Q: The site on this bacterial protein, a transcription regulator with an AsnC/Lrp ligand binding domain, is mostly β-strand, with aromatic and aliphatic side chains alongside acidic ones. How can a nanobody cover the greasy parts while satisfying the polar groups?

The target is: MIAFVLCKLVAGLEQKAIQQIKSVRGVKDVYLTFGGWDAVLVAESDTIDKLSGLIVREVRGIHGVQTTETLVTTNL

The starting nanobody is: QLQLVESGGGLVQAGGSLRLSCTASGSVFAQGWFRQGPGKEREFVAVIVVGSLKPWYVDSVKGRFTISRDNAKNTLYLQMNSLKSEDTAVYYCAAIDLEELTKIYWGKGTRVTVSS

Here is the predicted structure of the unmutated complex.
Amino acid sequence: MIAFVLCKLVAGLEQKAIQQIKSVRGVKDVYLTFGGWDAVLVAESDTIDKLSGLIVREVRGIHGVQTTETLVTTNL
Amino acid sequence: QLQLVESGGGLVQAGGSLRLSCTASGSVFAQGWFRQGPGKEREFVAVIVVGSLKPWYVDSVKGRFTISRDNAKNTLYLQMNSLKSEDTAVYYCAAIDLEELTKIYWGKGTRVTVSS
Repeated sequence: MIAFVLCKLVAGLEQKAIQQIKSVRGVKDVYLTFGGWDAVLVAESDTIDKLSGLIVREVRGIHGVQTTETLVTTNL
Repeated sequence: QLQLVESGGGLVQAGGSLRLSCTASGSVFAQGWFRQGPGKEREFVAVIVVGSLKPWYVDSVKGRFTISRDNAKNTLYLQMNSLKSEDTAVYYCAAIDLEELTKIYWGKGTRVTVSS
């Protein structure tokens, strides 16, 4: 399954956070955005549970990641 | 407000092909196709992220369907080959708004019927 994970990043830490986000297994792409969100991740996982527990929690643990919101393609 | 206009649906025999189109009225982050078969829930088919043109597919259509986008025309395509009866559905275009990433817009749908 594919999910878009919307991220807000700490000002001044964006590049460092993005580099670490790209290294998370299951993160397939990262896009810089403007407006209410700073980045969008494309994540792929076998199940919703694996997505939430592994990818989103690992991303949220990265220094410089403030907030995430997940848009799961199966539930769009 | 973003508008999506689909076209290209119709009646086709099993093993045949159709090409769906979806034109967006404004900027999108991602654009894709969903479908709803008779008596079924809406399911994901394919999506493309506009900035990279990278596609993702549901497993059941891999190798048979190709999603693509003409950025100059702001138009998404779905080339559907080797159609099966289980591909019979209303196909909906969907898009994630570029400026408000939590906003998702839907087209009215285009009907695809695959007969044996």

A: Comparing mutants offers clues. All structures and effects here are a model's predictions, plausible but not measured. Numbering runs sequentially along each chain, without an antibody scheme. Mutations are always in the binder, as is any residue not marked as the target's, and the parent is the best design so far.

Q: S52 hydrogen-bonds to target Y31, and I104 rests on target L76. Is S52F/I104M a worse binder than the parent?

A: Yes, it is predicted to be far worse, with no reliable pose. Phenylalanine lacks serine's hydroxyl, which may matter, though methionine could share the blame.

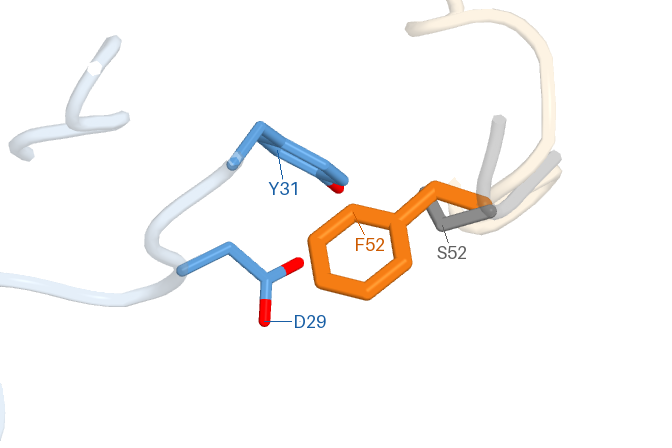
S52F overlaid on the parent's pose near target D29 and Y31, with the old side chain gray, the new orange and target residues blue. Throughout, dashed lines are the polar contacts of just the one model drawn; the discussion ignores those that don't recur across predictions.

Q: Does binding survive S52R/T102K intact, given that these positions touch target Y31 and W37, respectively?

A: No, predicted binding weakens sharply, and the binder's placement is uncertain. Two long cations may fit poorly where small hydroxyl-bearing residues meet aromatic rings.

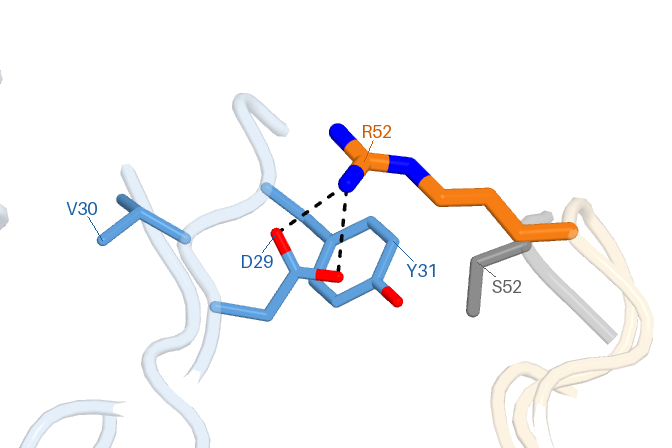
S52R beside target D29, V30 and Y31.

Q: L101 nestles against target L6, T33 and W37, and I104 against target L76. What would you expect from L101R/I104M?

A: I would expect much weaker binding. No convincing complex emerges, plausibly because arginine brings a charge into a largely nonpolar patch.

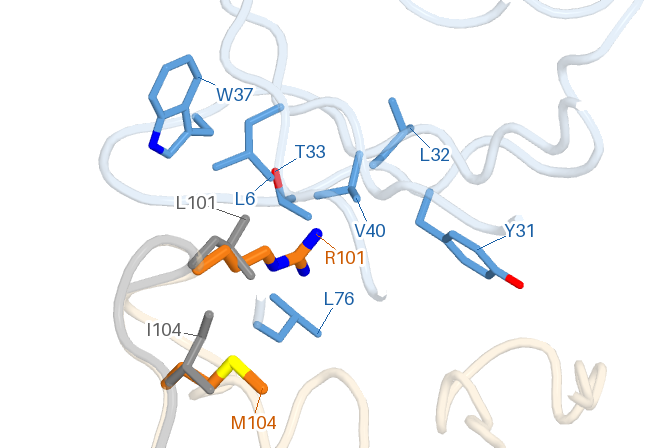
L101R/I104M overlaid on the parent's pose near target L6, T33, W37 and L76.

Q: F29 and V49 both touch target F4 and Y31, and F29 also reaches target V40. Tell me whether F29W/V49M binds better or worse.

A: Far worse, in the model, with no dependable pose. Enlarging two residues that share a surface may overcrowd it.

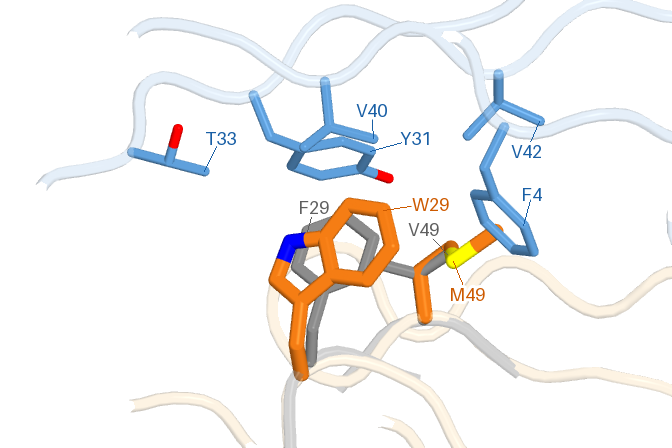
F29W/V49M overlaid on the parent's pose near target F4, Y31 and V40.

Q: V49I/S52V changes two residues lying against target Y31. In what direction, if any, would binding move?

A: Steeply downward, by prediction. The new contacts are uncertain, but valine cannot supply serine's side-chain hydrogen bond.

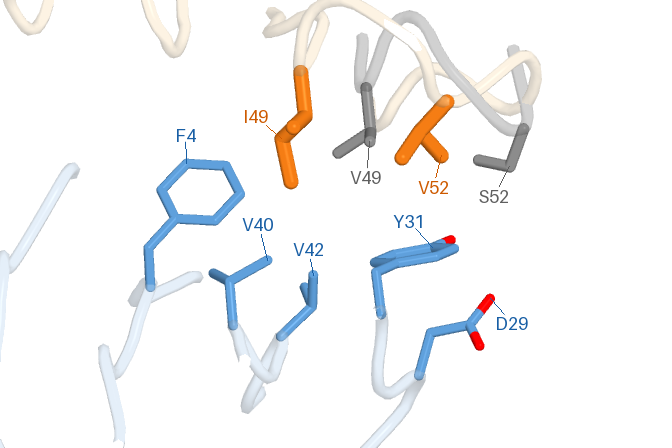
V49I/S52V beside target F4, D29 and Y31.

Q: K54 forms a salt bridge with target D29, while F29 and S52 touch target Y31. Is F29M/S52W/K54M a worse binder?

A: Yes, it is computed to be much worse and has no settled pose. Losing both the charge and the hydroxyl probably removes useful polar anchors.

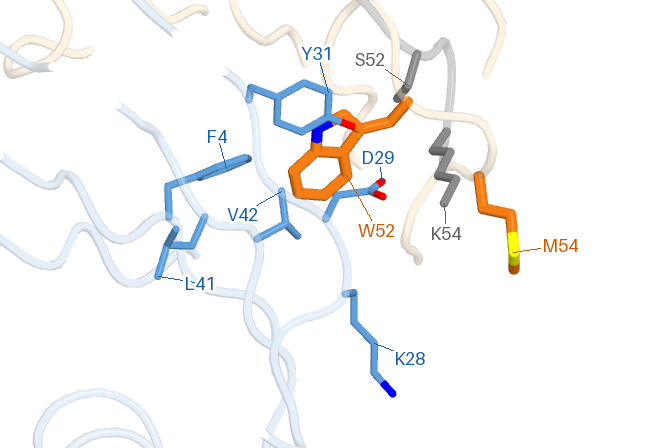
S52W/K54M overlaid on the parent's pose near target K28, D29 and Y31.

Q: V49P/S52E replaces the valine on target F4 and Y31 and the serine bonded to that tyrosine. Does binding survive intact?

A: No, modelled binding weakens greatly, with no clear docking. Proline may distort the backbone, and glutamate could be repelled by target D29.

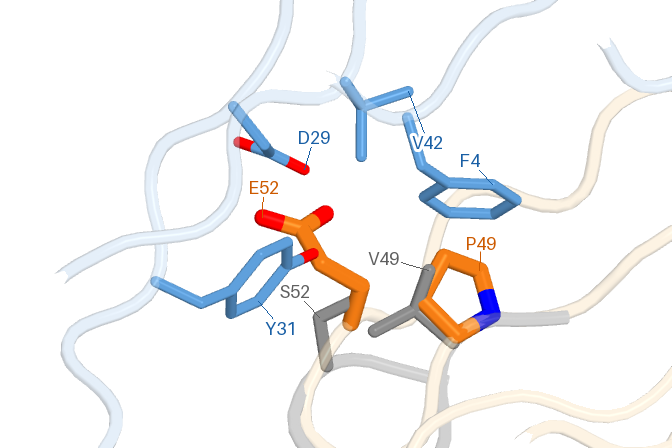
V49P/S52E overlaid on the parent's pose near target F4, D29 and Y31.

Q: W56 lies against target I2, K28 and V42, and I96 against target F4. What would you expect W56Y/I96L to do to binding?

A: Strengthen it, the model suggests, so this becomes the parent. Y56 keeps target I2 and V42 and hydrogen-bonds to target D29 and Y31, while L96 spans target F4 and L71. These gains seem to outweigh the costs: F29 and V49 leave target F4, and binder D59 approaches the similarly charged target E44. Neither mutation can be credited alone.

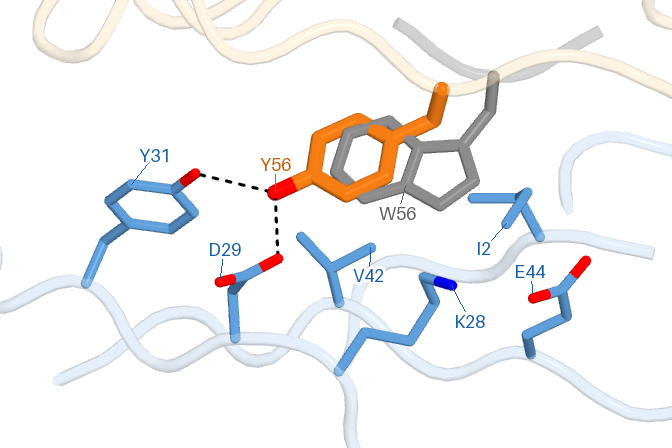
W56Y beside target I2, D29, Y31 and V42.

Q: Y56H/T102Q changes that hydrogen-bonding tyrosine and a threonine that now only grazes target L6, W37, E69 and L71. Is binding better or worse?

A: Far worse, by prediction, and the pose is unresolved. Histidine may be too short to reach tyrosine's partners, although glutamine could also contribute.

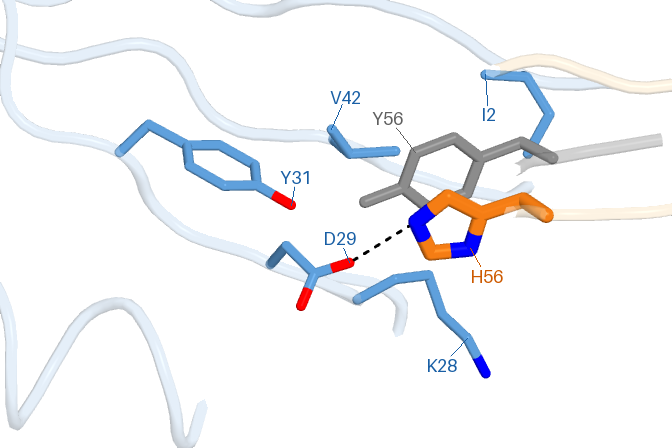
Y56H beside target I2, D29, Y31 and V42.

Q: With S52 bonded to target Y31 and L96 on target F4 and L71, which way would S52M/L96W move binding?

A: Downward, in the model. M52 still touches target Y31 but makes no hydrogen bond, and W96 keeps target F4 while trading target L71 for L76. K54 also stops packing against target D29. The lost bond and shifted packing may both count.

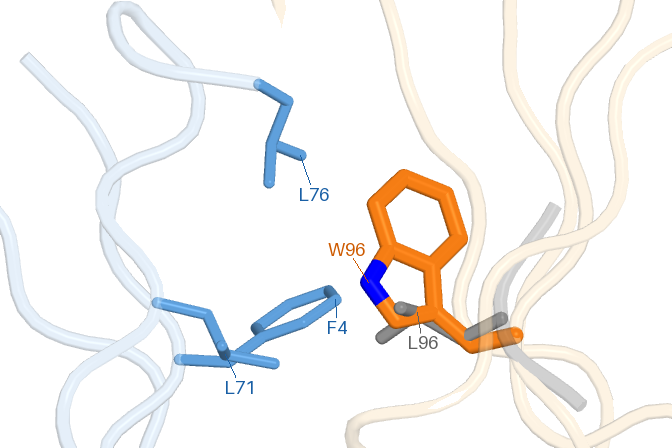
L96W beside target F4, L71 and L76.

Q: F29 now covers target Y31, T33 and V40, and L101 meets target L6, T33 and W37. Is F29M/L101I a worse binder than the parent?

A: Yes, it is predicted to be much worse, with no trustworthy placement. Both replacements are hydrophobic, so shape probably matters here: the flat ring, leucine's branching pattern, or both.

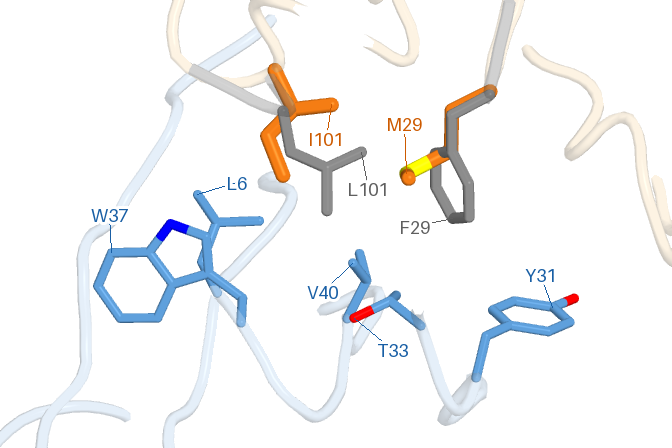
F29M/L101I beside target L6, Y31, T33, W37 and V40.

Q: S52R/K54R/L96Y alters the partners of target Y31 and D29, plus the leucine on target F4 and L71. Does binding come through intact?

A: No, computed binding falls sharply, and no firm pose appears. Arginine preserves the charge at 54, so the trouble may be the bulk of three larger residues or the missing serine hydroxyl.

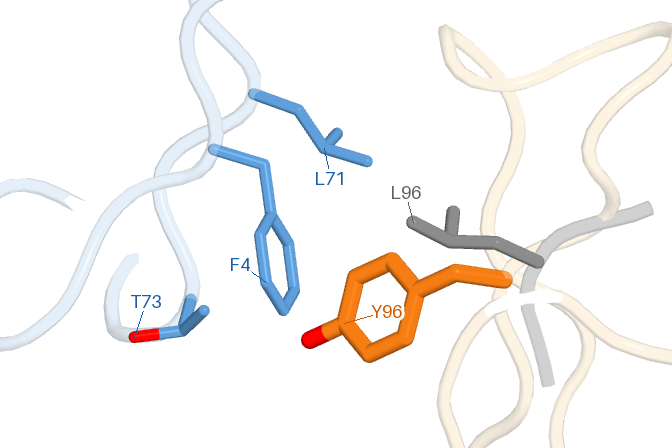
L96Y beside target F4, L71 and T73.

Q: A30 touches target F4, and V49 target Y31. What would you expect A30L/V49I to do to binding?

A: Weaken it, according to the model. Both new residues keep those partners, but S52 loses its hydrogen bond and packing with target Y31, and L96 leaves target F4. The added bulk seems to displace other contacts.

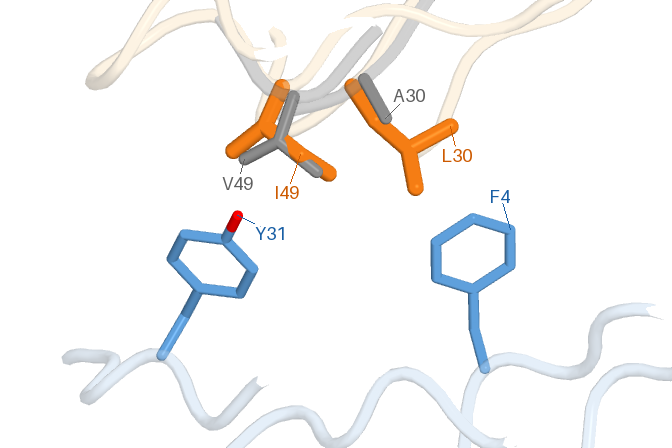
A30L/V49I beside target F4 and Y31.

Q: V49L/S52G/T102E changes two neighbors of target Y31 and the threonine brushing target W37 and E69. Tell me whether it binds better or worse.

A: Much worse, by prediction, with the contacts left uncertain. Glycine gives up the hydroxyl, and glutamate may be repelled by target E69.

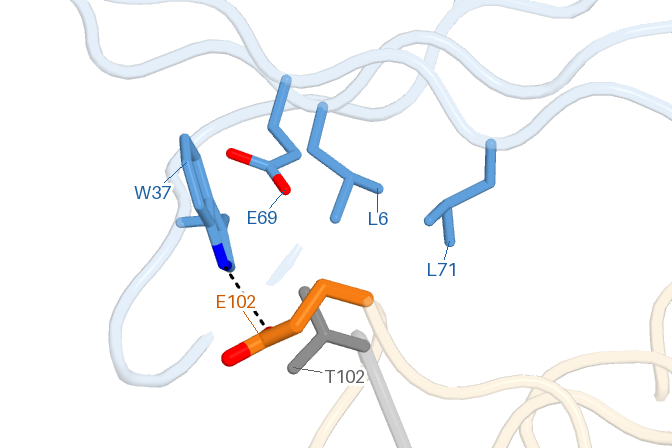
T102E beside target L6, W37, E69 and L71.

Q: V49 leans on target Y31, and K54 pairs with target D29. In what direction would V49M/K54Y move binding?

A: Far downward in the model, which finds no credible pose. Tyrosine cannot form the salt bridge, and methionine may be too long for valine's space.

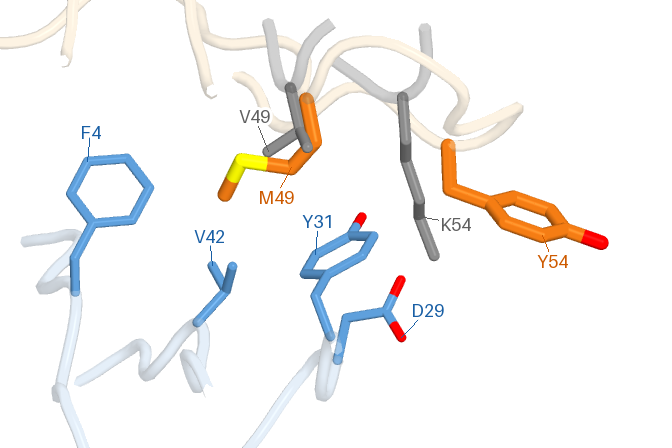
V49M/K54Y beside target F4, D29 and Y31.

Q: F29W/S52A/L96Y replaces two residues on target Y31 and one on target F4 and L71. Is this mutant a worse binder?

A: Yes, it is predicted to be far worse and cannot be placed reliably. Two bigger aromatics may crowd the strands, while alanine lacks the hydroxyl.

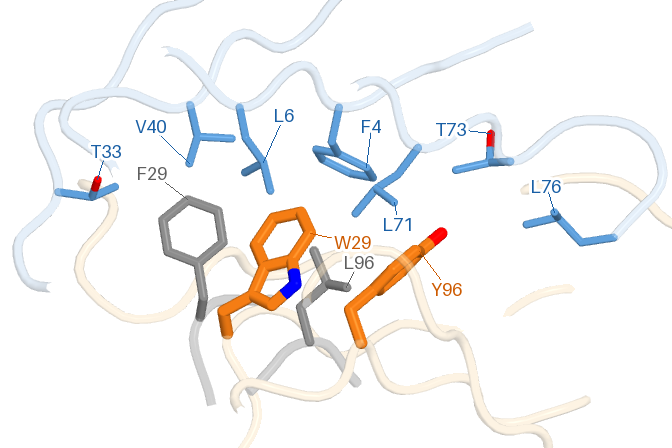
F29W/L96Y beside target F4, T33, V40 and L71.

Q: S52 and K54 hold target Y31 and D29, and L101 sits on target L6, T33 and W37. Does binding survive S52V/K54H/L101F intact?

A: No, it is expected to weaken greatly, with no well-defined complex. Valine and a mostly neutral histidine probably forfeit two polar links, and phenylalanine may not fit leucine's niche.

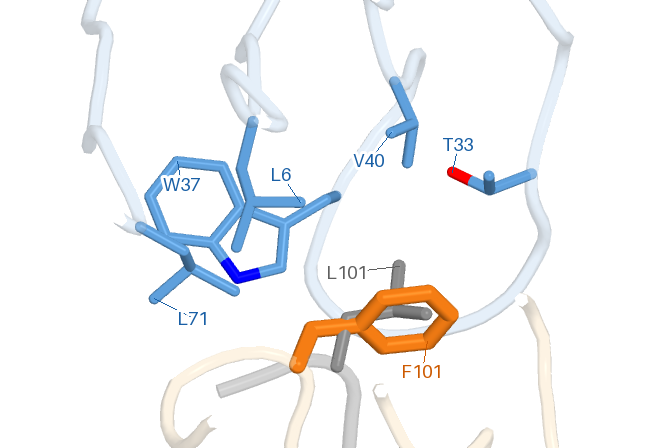
L101F beside target L6, T33, W37 and V40.

Q: G51 has no consistent contact with the target, while Y56 touches target I2 and V42 and bonds to target D29 and Y31. What would you expect from G51I/Y56W?

A: Stronger predicted binding, making this the parent. I51 reaches target Y31, and W56 lies on target I2, K28 and V42 without tyrosine's hydrogen bonds. F29 regains target F4, L101 adds target V40, T102 settles on target E69, and D59 is no longer close to target E44. Broader packing and less repulsion may explain the gain, which does not show that tryptophan itself is better.

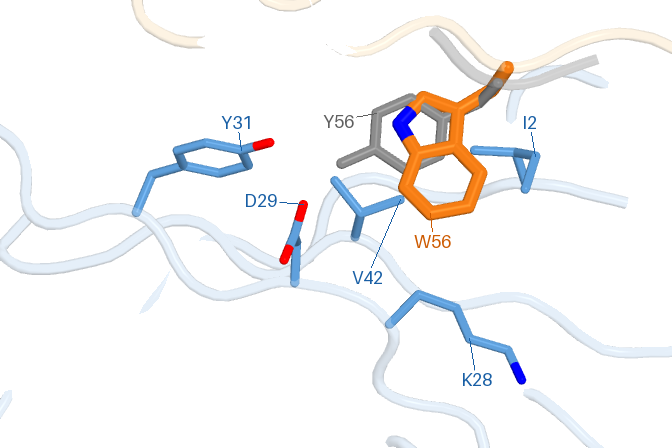
Y56W beside target I2, K28, D29, Y31 and V42.

Q: V47I/I51M/W56Y changes both positions again, along with a valine resting on target F4. Does that leave binding better or worse?

A: Better, in the model, so these mutations are kept. I47 stays on target F4 and M51 on target Y31. Y56 restores the hydrogen bonds to target D29 and Y31 and keeps target V42, though it gives up target I2 and K28, and D59 again nears target E44. Combining those bonds with packing from position 51 may be the advantage, but no mutation is isolated.

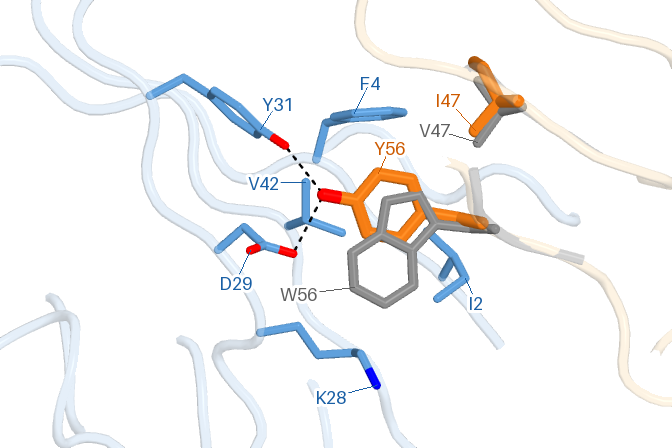
V47I/W56Y beside target F4, D29, Y31 and V42.

Q: Which design is best overall?

A: That last mutant, which differs from the start by V47I/G51M/W56Y/I96L. It is predicted to bind far better than the start, with moderate confidence in its interface.

Its sequence is: QLQLVESGGGLVQAGGSLRLSCTASGSVFAQGWFRQGPGKEREFVAIIVVMSLKPYYVDSVKGRFTISRDNAKNTLYLQMNSLKSEDTAVYYCAALDLEELTKIYWGKGTRVTVSS

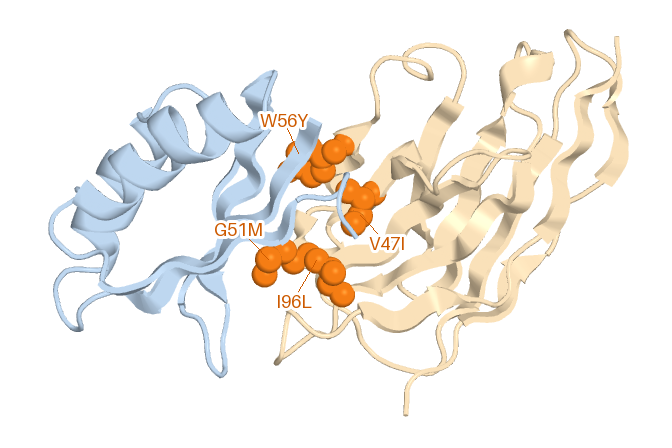
The final complex, with the target pale blue, the binder pale orange and side chains that differ from the start as orange spheres.

Q: What does this target want from a binder?

A: The predictions favor closely fitted hydrophobic cover. Binder F29, I47 and L96 share target F4, while F29, V49 and M51 surround target Y31. L101 fills the patch at target L6, W37 and V40, and F34, F44, I104 and W106 cover the target's loop residues T73 and L76.

They also favor specific polar partners: a small hydroxyl at 52 for target Y31, lysine at 54 for target D29, and a large aromatic at 56, where tyrosine can bond to both and tryptophan is also accommodated.

Every mutant that replaces F29, V49, S52, K54, L101 or T102, or puts an aromatic at 96, is predicted to bind worse, although these mutations always come with others, so individual blame is uncertain. On that evidence, the predictions favor keeping the polar anchors, keeping charge out of the greasy patch, and avoiding extra bulk at 29, 30 and 49.